A binder for this site on YuzD, a disulfide oxidoreductase from Bacillales, faced a mixed chemical problem. One target helix presented a tryptophan and small alanines between acidic residues at one end and basic residues at the other, with proline-containing loops alongside. Oily surfaces had to be covered while the charged and polar groups beside them still found partners or water.

The target sequence was: MKQKASLLVIGRHAPCPSCVSSPSSVETHEWLNAAISRKFPDQPFESQYIDVDNQMELEEDIQAYVQAVLNDDYFYPLVVLNNTIVAEGVPRLKPIIKAFEDIGYVPQTDLRS

The starting binder, a helical miniprotein of 79 residues, was: QSAAEILKEILEKMYEEAEAAGDPFRIIEIRYYLRIYNRLVQARKSSDYEEIIKFILEQFADDLDDEELRALEEALAQQ

Predicted structure:
């Protein structure tokens, strides 16, 4: 009954101008991968980073998100989980963890409380 | 002791513990917070300073013990 998670992070070189001293989109993607992996041990997920200024062949649904970022419809980095936008701009970890739980991922044992 | 100094000590302790435990995902996570912290030191704007510390706390507050969390919150309130 669990869905396999497919995490997509769409970003650019330049930091978001409205972000508080934010890391790059690439650094944010790496951070999300590490934080999610620690929270959900032995529960693999797919993860992909797309740079809107340096992409090659993309599937149609991914291209739609890239075009939306290029059109300034969303702040970057744009974070998509299973075709649902879960963050735009500087992500907060708790909502993203909740989104993984909602599709069936089980948080690590330190959640006994 | 400033909130920034307390945060730096906490992050360095967490990094050392992650290295000792051989936890590569934890190391990557803490490096991200250290990169944000280093930008804080360079920013020199007081409003950005407090917001950056609060952002970092939101991301790893569950990893702090009660004394560390209280010390940071008290230091932030005294700015």

All structures and binding outcomes here were computed rather than measured. The binder's second helix lay along the target helix bearing W31 and R38, and its third helix reached the target loop around R92. Each design was compared with the parent sequence, meaning the best one up to that point, and every edit was in the binder.

## Design 1: positions 29 and 32

With E to R at position 29 and Y to D at position 32, the complex was predicted to be far less stable. E29 had formed a salt bridge with target R38, while Y32 had covered target P23, E27, T28 and W31. The variant could not be placed reliably. Each edit plausibly brought like charges together, R29 near R38 and D32 near E27, but their effects could not be separated.

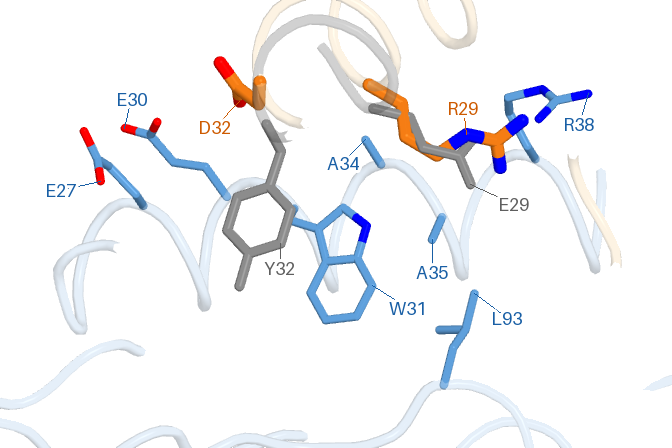
E to R at 29 and Y to D at 32, overlaid on the earlier pose near target E27, W31 and R38, with old side chains gray, new ones orange and target residues blue. Here and below, any dashes link polar atoms that lie close in one sampled model; some don't hold up in repeat predictions, and the text doesn't count them.

## Design 2: positions 28 and 52

For I to V at position 28 with I to D at position 52, predicted affinity held steady. The smaller valine kept isoleucine's contact with target A34 and also touched E30. Position 52, in the third helix, lost its contact with target V20, which was apparently dispensable.

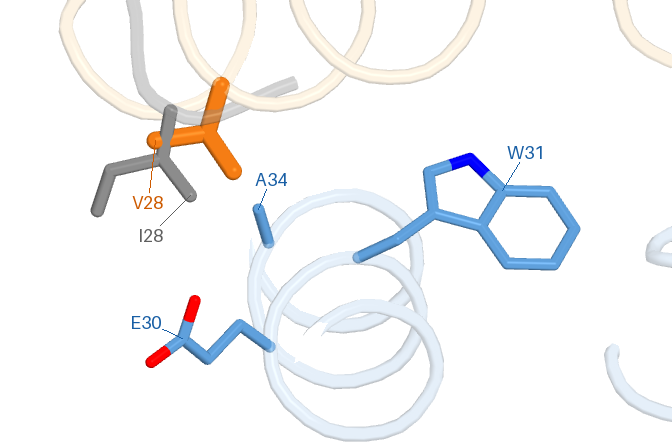
I to V at 28, beside target E30, W31 and A34.

## Design 3: positions 35 and 52

Here R to K at position 35 and I to V at position 52 left modelled binding about level. Lysine preserved arginine's salt bridge to target E27, suggesting that either positive side chain could serve. The contact with target V20 again disappeared without evident cost.

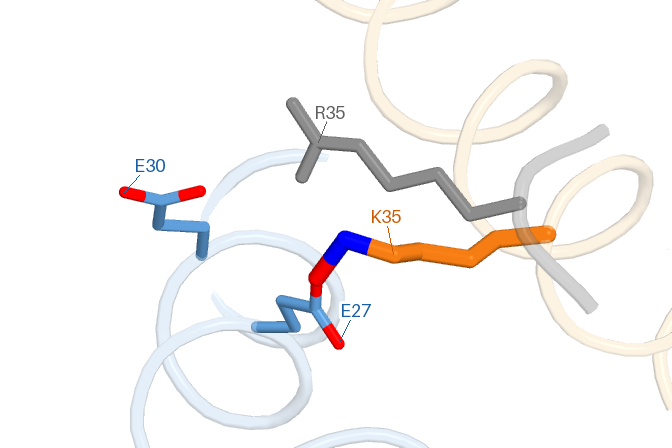
R to K at 35, near target E27 and E30.

## Design 4: position 48

Next to the parent sequence, the variant with D to A at position 48 was expected to bind equally well. Neither residue made lasting contact with the target from this spot in the third helix. The starting binder remained the parent sequence.

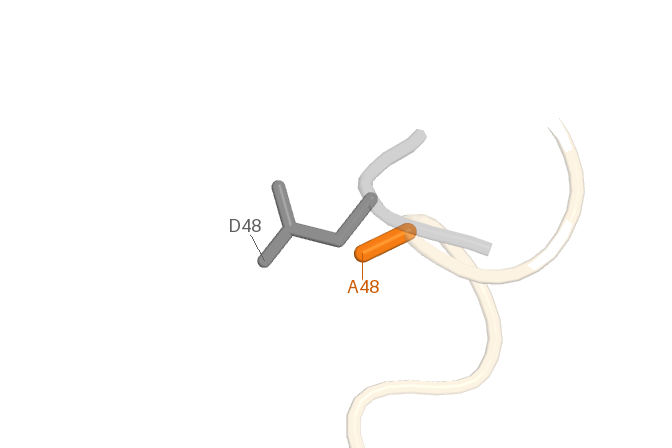
D to A at 48, with the old binder overlaid on the new pose and no target residue close enough to draw.

## Design 5: position 55

In a word, the prediction for F to Y at position 55 was better, and by a large margin. Phenylalanine had rested against target V90 and R92. Tyrosine kept those contacts and added a hydrogen bond to the backbone of target P91, while binder Q59 gained contact with target L93. The hydroxyl probably helped by anchoring an already well-placed ring to the loop. This became the parent sequence.

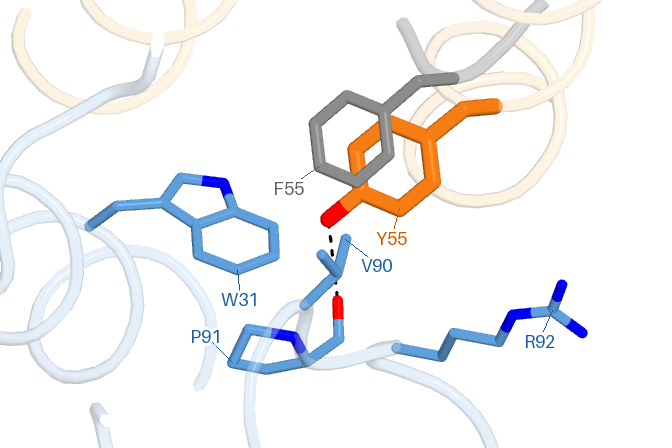
F to Y at 55, beside target V90, P91 and R92.

## Design 6: position 58

Once the binder acquired E to D at position 58, the modelled complex was less stable. Glutamate had both leaned against target R92 and paired with its charge. Aspartate formed salt bridges with R92 and K94 but lost the close packing, so the shorter side chain may have fitted less snugly.

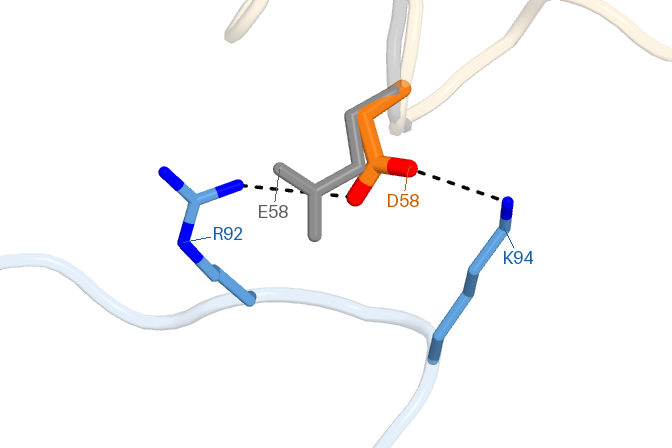
E to D at 58, near target R92 and K94.

## Design 7: positions 32 and 59

For Y to F at position 32 with Q to N at position 59, computed affinity declined sharply. F32 lost tyrosine's contact and hydrogen bond with target T28. N59 still hydrogen-bonded to the target backbone, at R92 and L93, but gave up glutamine's packing against W31 and L93. Either loss could have mattered.

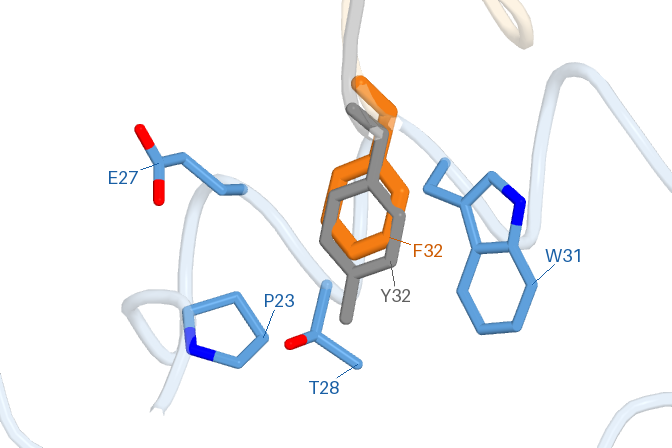
Y to F at 32, among target P23, E27, T28 and W31.

## Design 8: positions 28 and 58

Here I to L at position 28 and E to R at position 58 greatly lowered predicted binding. I28 had touched target E30 and A34, and E58 had paired with target R92. No trustworthy pose emerged for the variant. Repulsion between R58 and R92 was a reasonable suspect, though leucine could not be cleared.

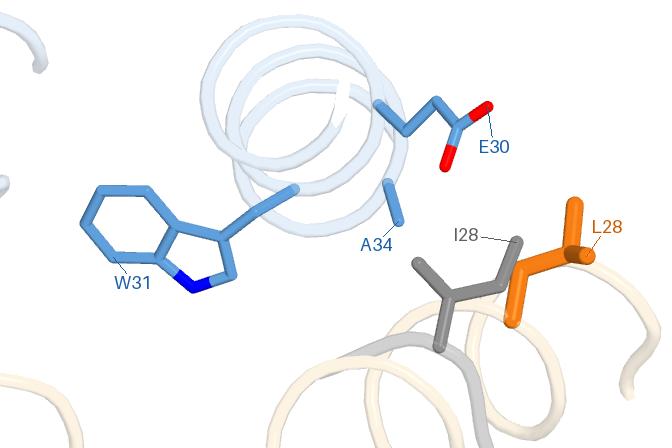
I to L at 28, near target E30, W31 and A34.

## Design 9: positions 26 and 29

Compared with the parent sequence, the variant with R to M at position 26 and E to M at position 29 was predicted to bind better. R26 had put a positive charge close to target R38 and R112, and methionine kept the R38 contact without that repulsion. M29 traded glutamate's salt bridge for packing against R38, while still covering target W31, A34 and A35. Binder D23 took up a salt bridge with R38. Flexible, uncharged side chains seemed to suit this patch, and the pair was carried forward with the credit shared.

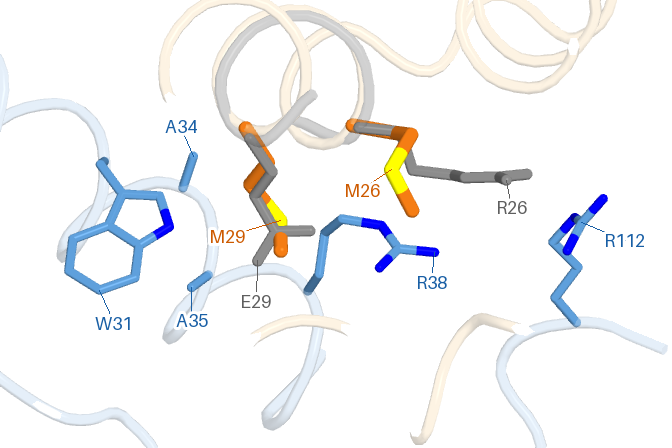
R to M at 26 and E to M at 29, near target W31, A34, A35, R38 and R112.

## Design 10: position 55

The computed verdict on Y to R at position 55 was much worse. Arginine lost the ring's contacts with target V90 and R92 and its hydrogen bond to P91, and placed a positive charge beside R92. Binder Y32 and Q59 also lost their hydrogen bonds to target T28 and L93, suggesting that the disturbance spread across the interface.

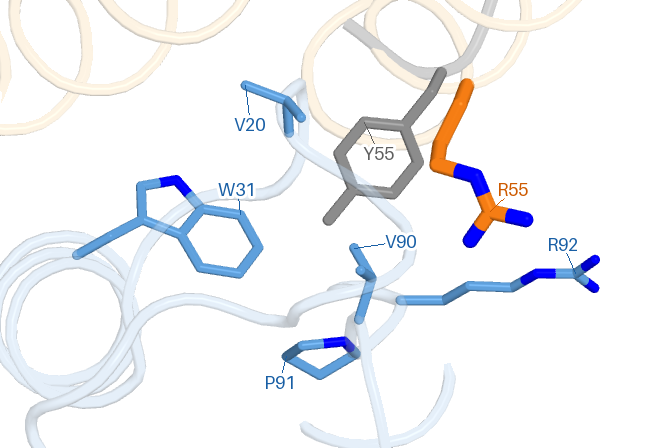
Y to R at 55, near target V90, P91 and R92.

## Design 11: positions 25 and 58

Given F to D at position 25 and E to D at position 58, the complex was expected to be about as stable as before. D25 kept phenylalanine's contacts with target A34 and R38 but no longer reached S37. D58 kept the salt bridge to target R92 without the packing. The contacts did not explain why this pair escaped the cost that D58 carried in design 6.

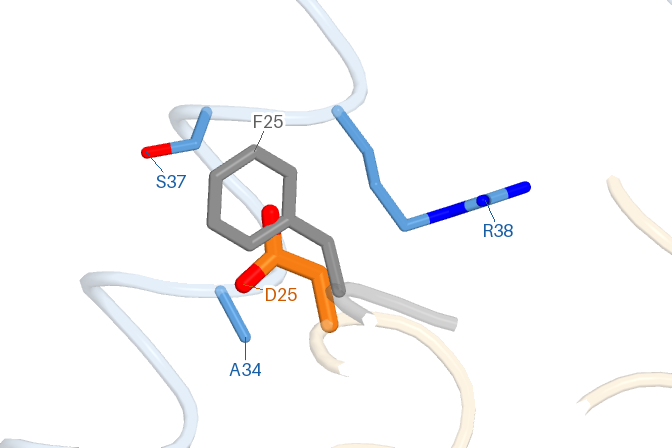
F to D at 25, beside target A34, S37 and R38.

## Design 12: position 25

For F to D at position 25 alone, predicted affinity barely moved. Aspartate again touched target A34 and R38 and let go of S37. The aromatic ring was apparently unnecessary, though an acid near R38 brought no clear gain either. The parent sequence kept F25.

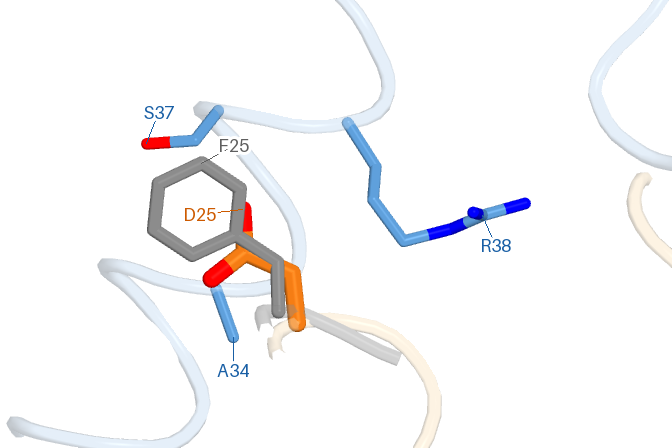
F to D at 25, near target A34, S37 and R38.

## Design 13: positions 14 and 25

Here M to V at position 14 and F to D at position 25 raised modelled binding. D25 behaved as before. In the first helix, M14 had touched R112 in the target's tail, whereas valine made no lasting contact, and binder D63 and E68 also released R112. Since D25 alone had been neutral, valine appeared to make the difference, at least alongside D25, though the contacts did not show why. Both edits entered the parent sequence.

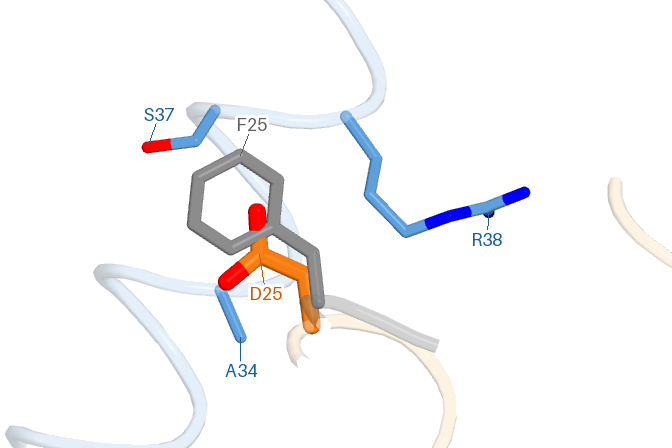
F to D at 25, with target A34, S37 and R38.

## Design 14: positions 29 and 43

Against the parent sequence, the variant with M to F at position 29 and A to M at position 43 was predicted to bind far worse. F29 kept target W31 and A35 but exchanged A34 for L93. M43 reached target V20 and S21, which alanine had not. A rigid ring may have fitted poorly where methionine could bend, but added bulk at 43 could also have been responsible.

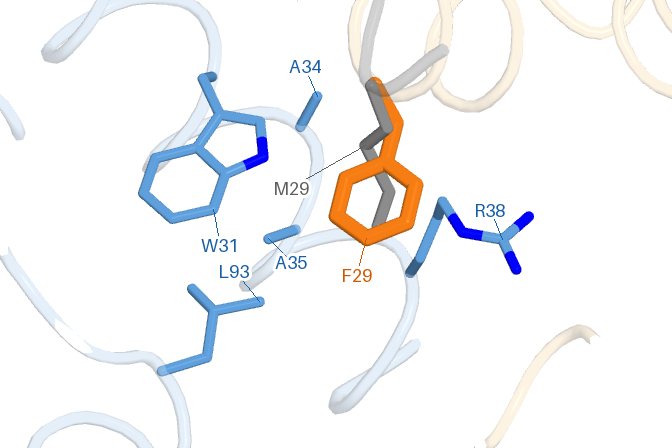
M to F at 29, among target W31, A34, A35, R38 and L93.

## Design 15: position 40

Summed up in a word, the prediction for L to V at position 40 was neutral. Neither side chain engaged the target from this part of the second helix. Binder V14 and E17 picked up contacts with target R112, so touching that tail seemed a poor guide to the outcome.

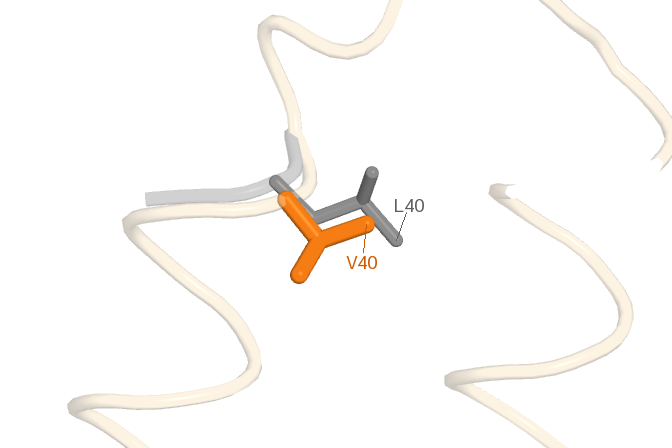
L to V at 40, with no target residue close enough to draw.

## Design 16: positions 32 and 33

With Y to F at both position 32 and position 33, the computed complex became less stable. The rings kept their packing, but position 32 lost its hydrogen bond to target T28 and position 33 its hydrogen bond to target W31. This suggested that at least one of the hydroxyls was useful, without showing which.

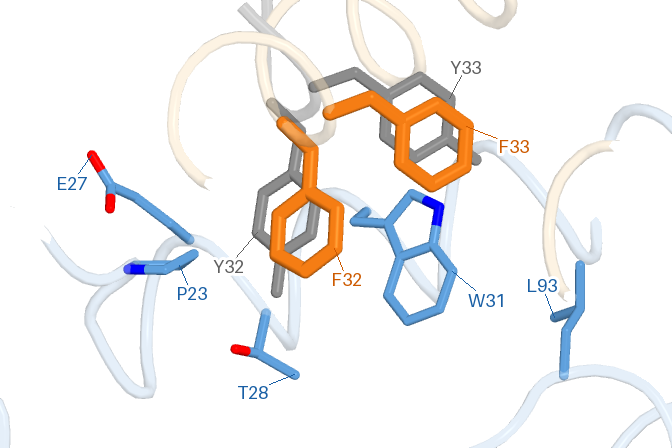
Y to F at 32 and 33, near target P23, E27, T28 and W31.

## Design 17: positions 25 and 28

For D to I at position 25 with I to F at position 28, predicted affinity fell steeply. I25 touched target A34 and R38, as aspartate had. F28 kept target E30 but shifted from A34 to W31. Because position 25 had accepted very different residues, crowding by the new ring seemed the likelier cause, though it was never tested alone.

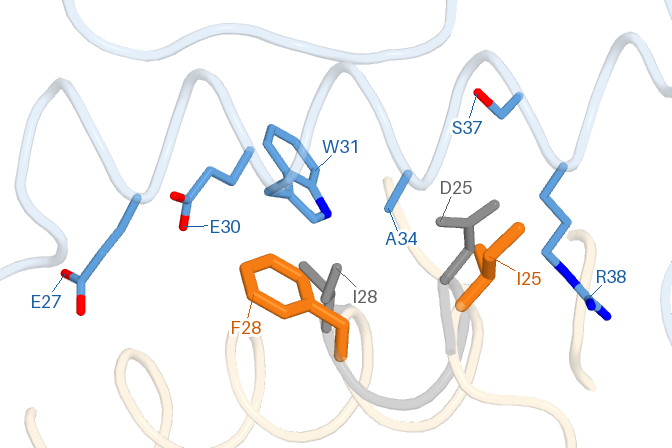
D to I at 25 and I to F at 28, near target E30, W31, A34 and R38.

## Design 18: positions 52 and 63

Here I to F at position 52 and D to F at position 63 cut modelled binding heavily. Position 52 made no lasting target contact before or after. F63 replaced a salt bridge to target R38 with packing against R38 and L111, and binder M26 lost its contact with R38. Disrupting the arginine's partners may have hurt, although an effect of F52 on the binder's fold remained possible.

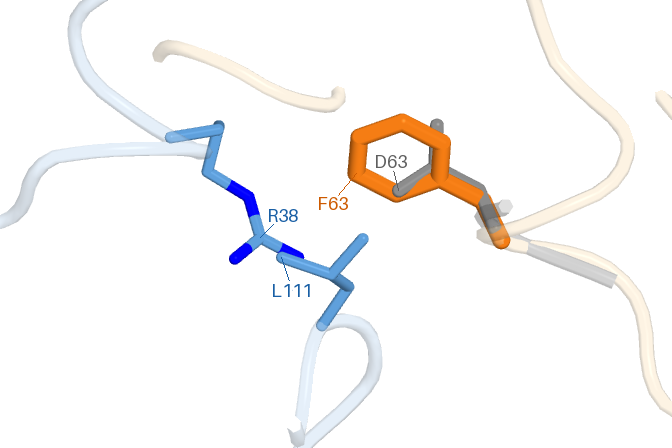
D to F at 63, beside target R38 and L111.

## Design 19: positions 28 and 62

Beside the parent sequence, the variant with I to M at position 28 and D to M at position 62 was expected to bind about equally well. M28 kept isoleucine's contacts with target E30 and A34. M62 exchanged a salt bridge to target K39 for packing against K39, L93 and I97, perhaps an even trade. Neither edit was kept.

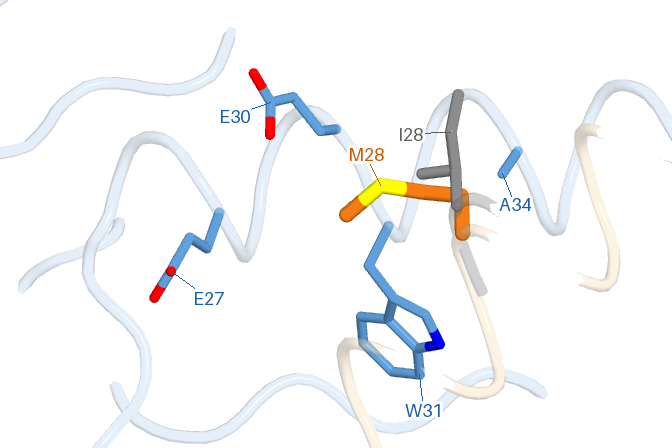
I to M at 28, near target E30, W31 and A34.

## The final binder

The best binder overall was design 13, which carried V14, D25, M26, M29 and Y55. It was predicted to bind far better than the start, with a confidently modelled interface.

Its sequence was: QSAAEILKEILEKVYEEAEAAGDPDMIIMIRYYLRIYNRLVQARKSSDYEEIIKYILEQFADDLDDEELRALEEALAQQ

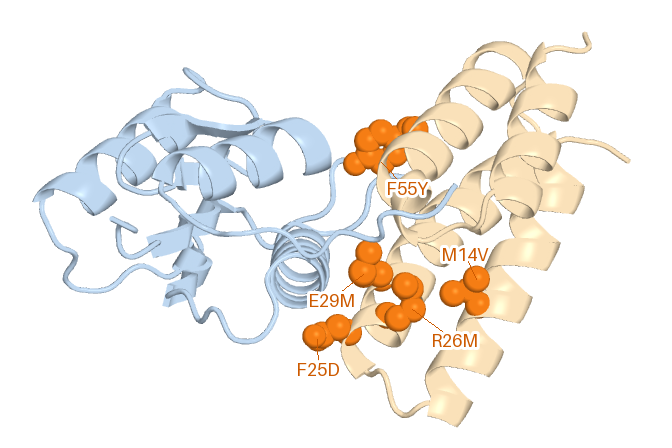
The final complex, with the target pale blue, the binder pale orange and side chains that differ from the start shown as orange spheres.

## What the target wanted

The predictions most clearly favored tyrosine at binder position 55, with its ring against target V90 and R92 and a hydrogen bond to the backbone of P91. Nearby, they favored an acid at 58 facing R92, with glutamate the safer choice. Around target T28 and W31, the preferred designs kept tyrosines at 32 and 33 and glutamine at 59, all able to combine packing with hydrogen bonding, although these were edited only in pairs.

Along target W31 to R38, the predictions favored methionines at binder positions 26 and 29 together, with aspartates at 23 and 63 meeting the charge of R38. Position 28 accepted isoleucine, valine or methionine, and position 35 paired with target E27 as either arginine or lysine. Valine at 14 was favored alongside D25 for unclear reasons, while 25, 40, 48 and 62 tolerated the substitutions seen in neutral designs, and 52 did not need its isoleucine.

The clearest thing to avoid was a positive charge facing target R92. On evidence from paired edits, the predictions also disfavored positive charges near target R38, an acid at binder position 32, and phenylalanine at 28, 29 or 63. They rewarded well-fitted side chains with satisfied polar groups more reliably than added bulk.